The starting design was a 118-residue nanobody modelled against a putative bacterial translation initiation factor, SUI1. Residues are numbered sequentially along each chain, with no antibody numbering scheme.

Target sequence: MSDDSLVYSTGSGRINQQKEKSITPSDGYARVRRETKGRKGKGVIVISGLGLDNKALKELAKKLKKTCGSGGSVVDETIEVQGDKRDVIQQVLEKAGFKVKFTGG

Starting nanobody sequence: QVQLVESGGGLVQAGGSLRLSCAASGSIDILGGMGWYRQAPGKQRDFLAVIAYGGRTEYADSVKGRFTISRDNAKNTAYLQMNSLKVEDTAVYYCAASEDVYEEMKYWGQGTQVTVSS

A model of the two together, with the target as the first chain:
């Protein structure tokens, strides 16, 4: 007979998230670090500590990618932006009301 | 261009509560700040509250503890919950927004009337 369709629960998590907050609390600081892989100087800027839900993270990531002219994605509660445009990222975050800490150098 | 539309105003008795909403449309840019102001007849426009995209808030002393600002970033909507309303709260309430929370508000709604009767 025909194959059955497989029904999944949502991928990385349950639909029933914690009520109090599925979001790690923020102290008002966005933590920005540079990760380099390989030796070509193309890295990823990782932004954490945002205290935003997934929808807001995706909207902020969209703005960051557009402003930087690069790729990127939301990973868990972080945003990863390709490249090394630290100053552009800082400006976007500050205008959105975050204070910015650069971590890990 | 960003357009702001307030709703939720009306007549309420002193001691009552009212919730205002402000929906932003028109721009895809992040609104770094959204806030509420009010103006009674013959008076200057007063700041009430502001909320950053990142969630930080500030309140005027005159409403602290009675008013609560919040926002839904995915909907570009801000809210003002007003409790323990007094006759002195009677005014036109304006929503305002800016892309940069540290700059003066750039976009303004047309206002919604709140009237508190004794």

All three binding loops touched the target. In CDR1, the binder's D29 formed a salt bridge with target K63, and I30 rested against target E59 and K63. In CDR2, A52 lay against target G97, and R56 stood near target K99. The binder's Y53 packed against target L52 and A96 and hydrogen-bonded to the backbone of A56, while Y53 and G54 each made a backbone hydrogen bond with target A96. In CDR3, D100 leaned on target K95, and V101 bonded to it backbone to backbone. Framework residue A74 met target K55.

Every structure and outcome here is a computational prediction, and none was measured. Each candidate carried one binder mutation and was compared with the template, meaning the best design up to that point.

Relative to the starting template, R56I strengthened the predicted association with the target. The CDR2 arginine had placed its positive charge near target K99, whereas isoleucine only grazed G97 and K99 in a shifted pose. Relief of repulsion between like charges was the likely benefit. This candidate became the template.

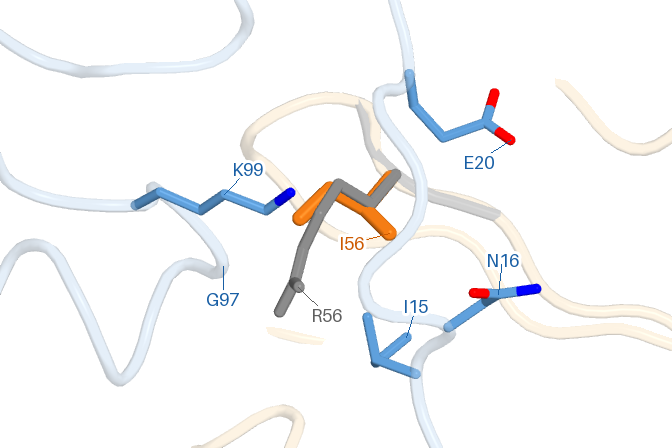
R56I near target G97 and K99, with the old binder laid onto the new pose, the old side chain gray, the new one orange and target residues blue. Only one of the repeated predictions is pictured each time, with dashes for its possible hydrogen bonds; the discussion ignores those that don't recur across predictions.

With G54M, the modelled hold on the target loosened greatly. Glycine had made a backbone hydrogen bond with target A96, but with methionine the binder found no reliable placement. A long side chain probably lacked room where the two backbones came so close. The template stayed as it was.

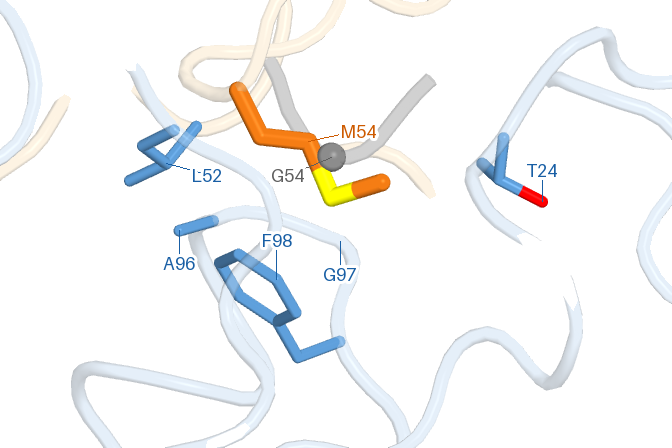
G54M with target L52, A96, G97 and F98.

Y102H, in CDR3, rendered the binder more potent in predicted binding. Tyrosine had only brushed target E94, while the smaller histidine hydrogen-bonded to its backbone. The pose also moved, taking the binder's Y53 off target F98 and separating the binder's D72 from the like charge of target D53. Both the new bond and the reduced repulsion may have helped, and the mutation was kept.

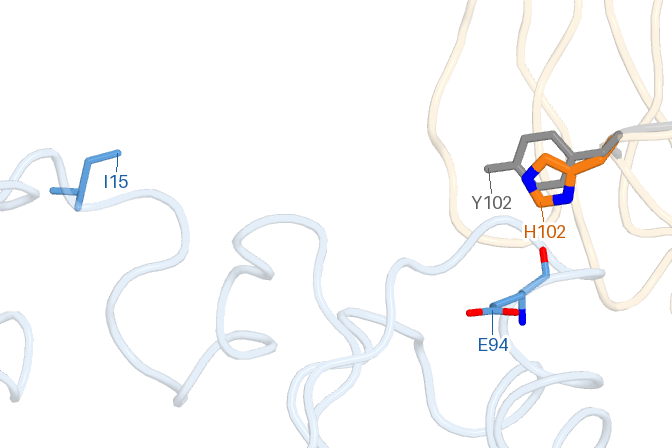
Y102H with target I15 and E94.

Y53V was predicted to make the binder far less sticky toward the target. Tyrosine had packed against target L52 and A96 and hydrogen-bonded to the backbones of A56 and A96. With valine, no dependable pose emerged, presumably because a short side chain without a hydroxyl could not span that site. Tyrosine was retained.

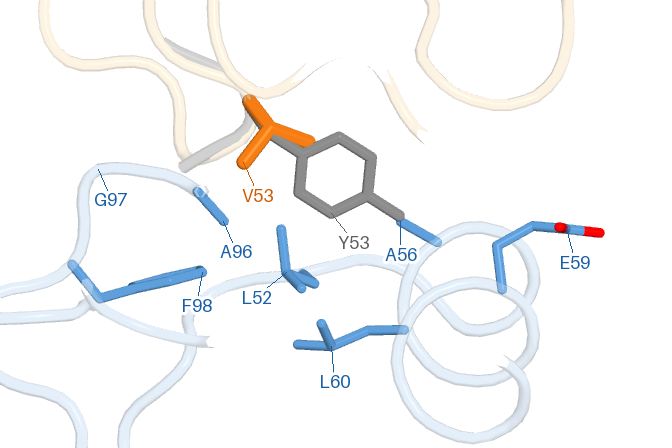
Y53V laid onto the earlier pose, with target L52, A56 and A96.

Against the template, G32I greatly weakened the computed association. This CDR1 glycine had lain at the edge of contact with target K95 and A96, and the isoleucine candidate could not be placed with confidence. Its bulky, branched side chain may have crowded the helix or distorted the loop. The mutation was dropped.

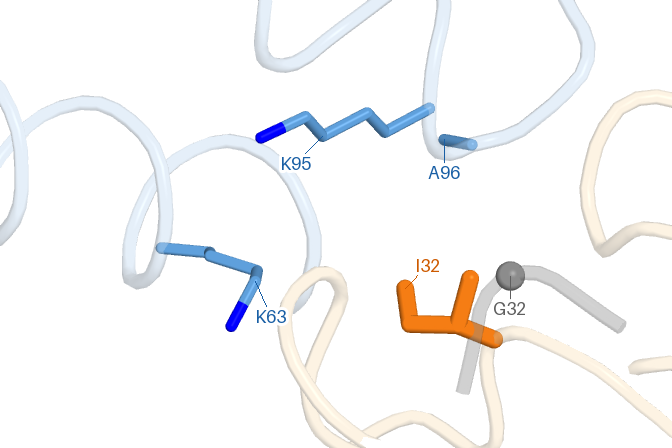
G32I with target K63, K95 and A96.

With G54S, the predicted hold tightened. Serine preserved glycine's backbone bond to target A96, added a hydrogen bond to the backbone of G97, and packed against G97 and F98. It was apparently small enough to fit and polar enough to use an available backbone partner. The template now carried R56I/Y102H/G54S.

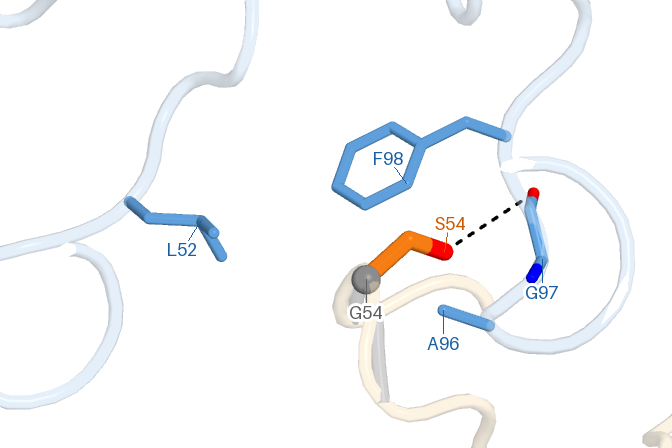
G54S with target A96, G97 and F98, the old binder laid onto the new pose.

A52D left the binder much less potent in modelled binding. The CDR2 alanine had lightly touched target A96 and G97. Aspartate pressed against G97, but the binder's S54 lost both its hydrogen bonds and its own packing there. A larger, charged group seemed to displace a more valuable neighbour, and alanine stayed.

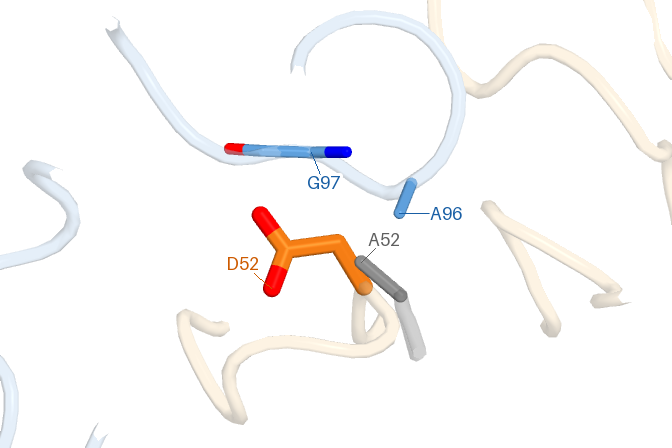
A52D with target A96 and G97.

I30G sharply reduced the binder's expected stickiness. Isoleucine had rested against target E59 and K63, whose side chains offer nonpolar stems beneath their charged tips. Glycine barely reached K63, the pose shifted, and the binder's D29 lost its salt bridge to that lysine. The isoleucine probably helped seat CDR1 on the helix, and it was retained.

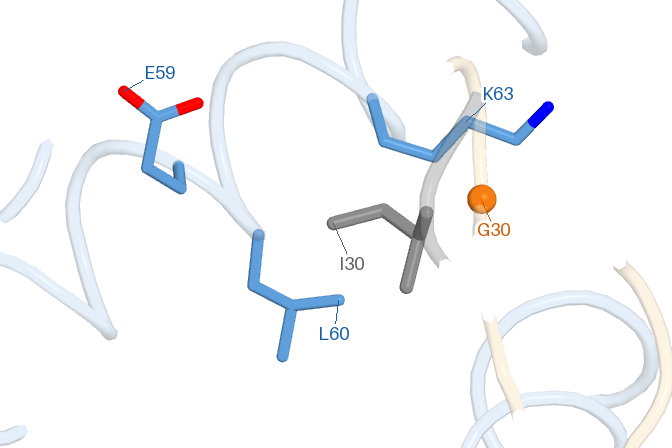
I30G with target E59, L60 and K63.

Compared with the template, E58D left the predicted association essentially unaltered. Neither glutamate nor aspartate at this CDR2 position made a lasting contact with the target. Although the pose moved, shortening an unengaged side chain while keeping its charge appeared to matter little. The template was unchanged.

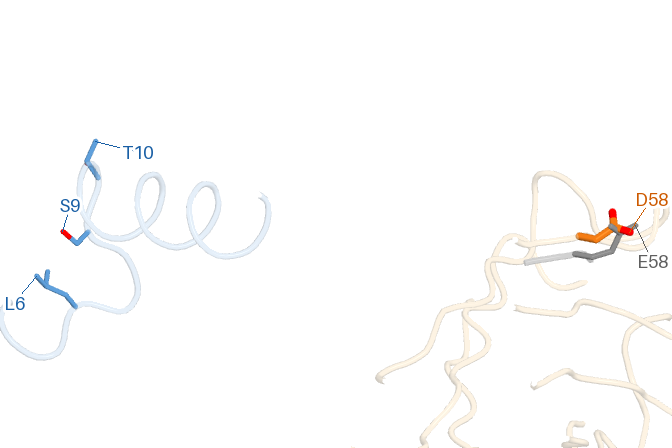
E58D with target L6, S9 and T10.

With S54H, the computed hold loosened considerably. Histidine reproduced serine's contacts with target A96, G97 and F98, but in a shifted pose. The binder's Y53 gained packing against target L60 and lost its bond to the A56 backbone, and the salt bridge from binder D29 to target K63 broke. Accommodating the ring apparently cost contacts elsewhere, so serine stayed.

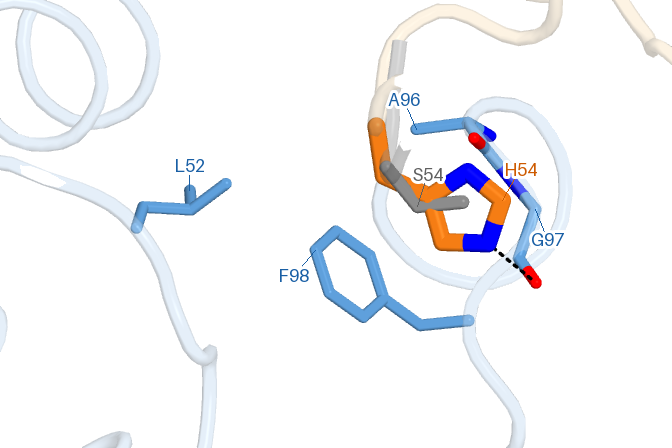
S54H with target L52, A96, G97 and F98.

I30Y rendered the binder far less potent in predicted binding. Where isoleucine had met target E59 and K63, tyrosine packed against K63, V92 and A96 and hydrogen-bonded to the V92 backbone. The binder's D29 also gained a salt bridge with target K66. These contacts did not explain the decline, though leaving E59 or straining to fit the ring may have contributed. The candidate was set aside.

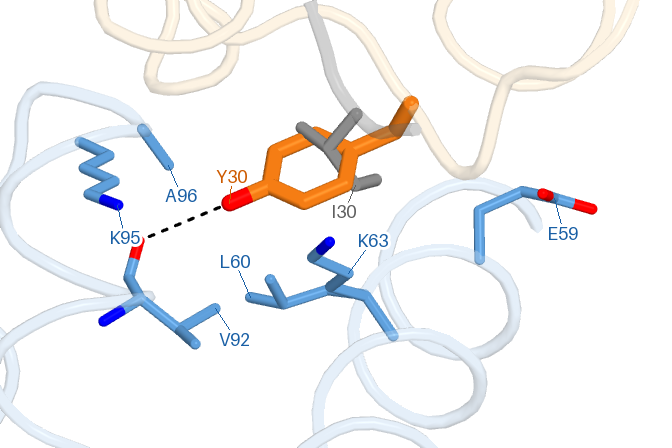
I30Y with target E59, K63, V92 and A96.

S54R made the modelled binder much less sticky. Serine's bonds to target A96 and G97 gave way to a complex with no trustworthy pose. Like methionine, arginine was probably too long for this spot, and it was not adopted.

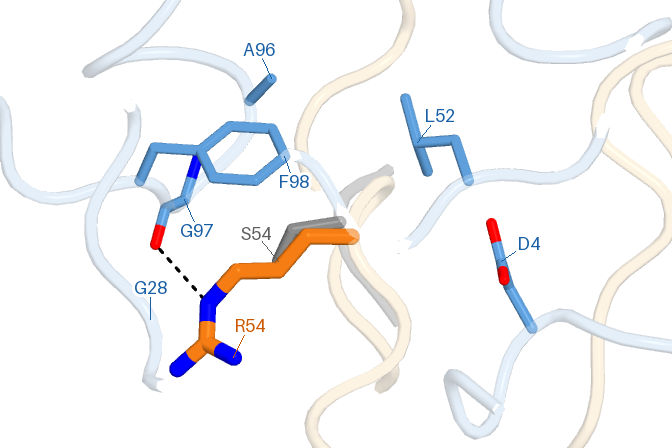
S54R with target L52, A96, G97 and F98.

Relative to the template, S54T markedly weakened the predicted association. Threonine still packed against target G97 and F98, but the pose shifted and both of serine's hydrogen bonds, to A96 and G97, disappeared. One extra methyl group seemed enough to spoil the geometry, even with a hydroxyl still present. Serine remained.

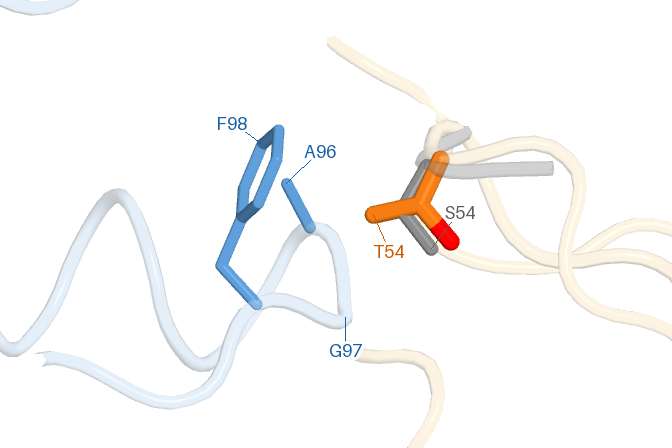
S54T with target A96, G97 and F98, the old binder laid onto the new pose.

With S54E, the expected hold slackened greatly. In place of serine's close fit against target A96, G97 and F98, there was no settled pose. Since neutral, positive and negative replacements had all fared badly, size was a likelier cause than charge. The template was kept.

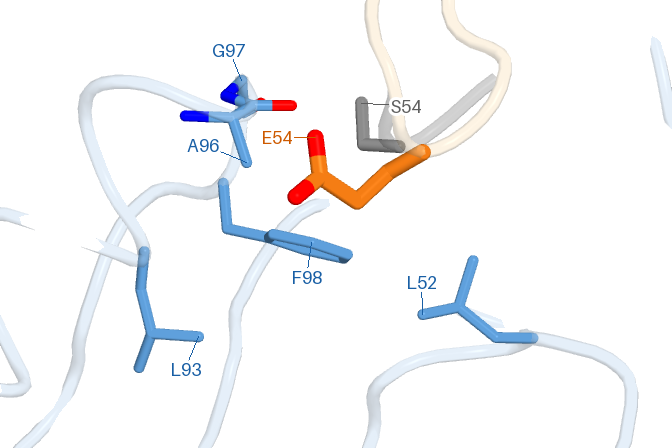
S54E laid onto the earlier pose, with target A96, G97 and F98.

A52V lowered the binder's predicted potency, though less severely than aspartate had. Alanine had skimmed target A96 and G97, whereas valine packed against L6 and G97. In the shifted pose, the binder's V50, E58 and V101 gained contacts with target Y8, R14 and L6, respectively, but S54 lost its packing on target G97. Extra bulk again seemed to disturb serine, and the new contacts evidently did not compensate. Alanine was retained.

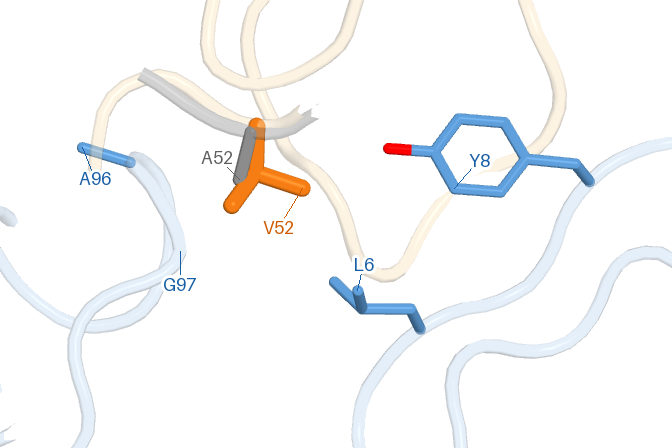
A52V with target L6, Y8, A96 and G97, the old binder laid onto the new pose.

I56P rendered the binder less sticky in the prediction. Isoleucine had just reached target G97, while proline made no persistent contact and the pose moved. So small a lost contact explained little, and proline's constraint on the CDR2 backbone may have mattered more. Isoleucine stayed.

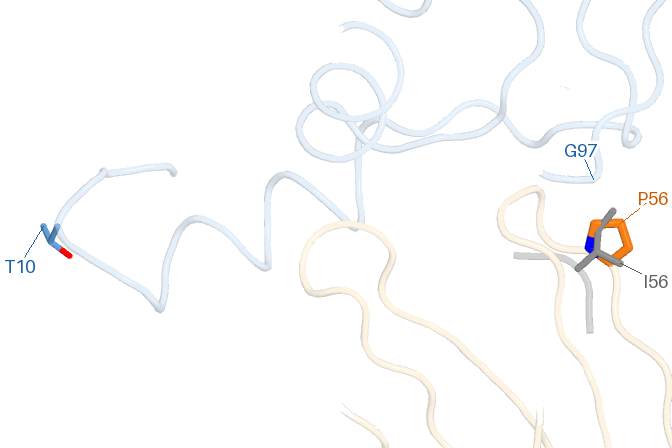
I56P with target T10 and G97.

Against the template, Y53H severely weakened the modelled association. Tyrosine had packed against target A96 and bonded to the backbones of A56 and A96, but histidine yielded no credible pose. Together with the valine result, this suggested that the site needed tyrosine's reach, and that a smaller aromatic ring would not serve. The mutation was discarded.

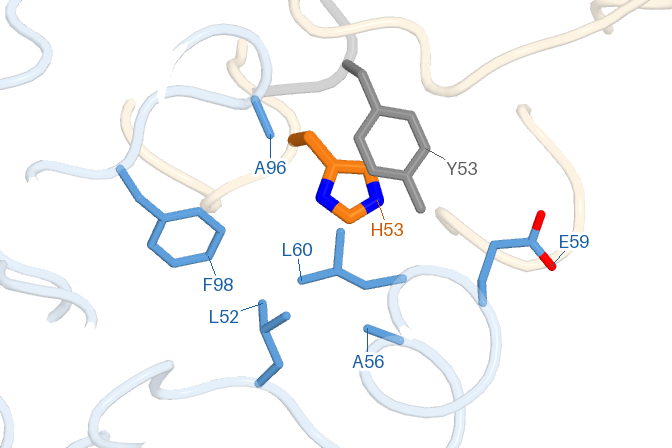
Y53H with target L52, A56 and A96.

With G32P, the predicted hold tightened. Proline packed against target K95 and A96, which glycine had only grazed. As the pose adjusted, the binder's V101 also packed against target K95, and D29 moved its salt bridge from target K63 to K66. The compact ring plausibly filled a gap too shallow for isoleucine and may have stiffened CDR1. This candidate became the template.

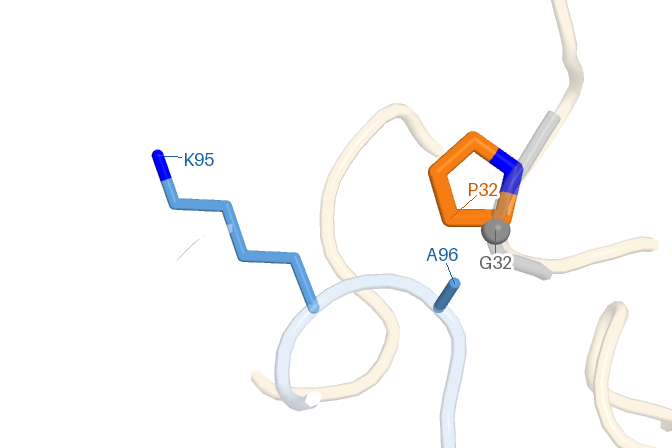
G32P with target K95 and A96, the old binder laid onto the new pose.

D100E left the binder far less potent in computed binding. The CDR3 aspartate had packed against target K95, but with glutamate the binder could not be reliably positioned. The charge was the same, so the added length was the probable difficulty. Aspartate was retained.

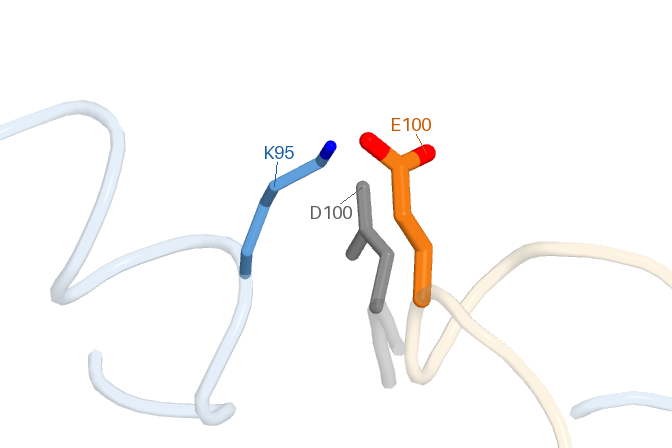
D100E with target K95.

The best design overall carried G32P/G54S/R56I/Y102H. It was predicted to bind far better than the starting nanobody, with a confidently modelled interface.

Final nanobody sequence: QVQLVESGGGLVQAGGSLRLSCAASGSIDILPGMGWYRQAPGKQRDFLAVIAYSGITEYADSVKGRFTISRDNAKNTAYLQMNSLKVEDTAVYYCAASEDVHEEMKYWGQGTQVTVSS

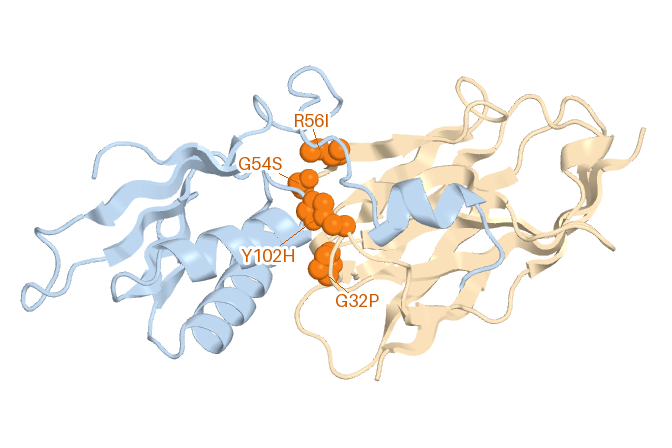
The whole final complex, with the target pale blue, the binder pale orange and the side chains that differ from the start as orange spheres.

The predictions favored a binder that closely followed the target's backbone from K95 to F98, where a helix ends in a loop. Binder residues Y53, S54 and V101 supplied the hydrogen bonds there. Position 53 called for tyrosine, which also reached target L52 and A56. Position 54 did best with serine and tolerated glycine, but every larger residue tried, even threonine, was heavily penalized. Beside it, position 52 favored alanine over valine or aspartate. Compact side chains also suited the surface around target K95, with proline preferred at binder position 32 and aspartate at 100.

On the target helix bearing E59, L60 and K63, the predictions favored a medium-sized aliphatic side chain at binder position 30, next to the acidic D29 that paired with a target lysine. Isoleucine was preferred at 56, where it joined the binder's V50 and V101 against target I15. Histidine was preferred to tyrosine at 102, although its bond to target E94 was not among the final contacts. The changes to avoid, by these predictions, were positive charge near target K99, proline at 56, smaller residues at 53, glycine or tyrosine at 30, and bulk that crowded the backbone hydrogen bonds, even when it brought new contacts.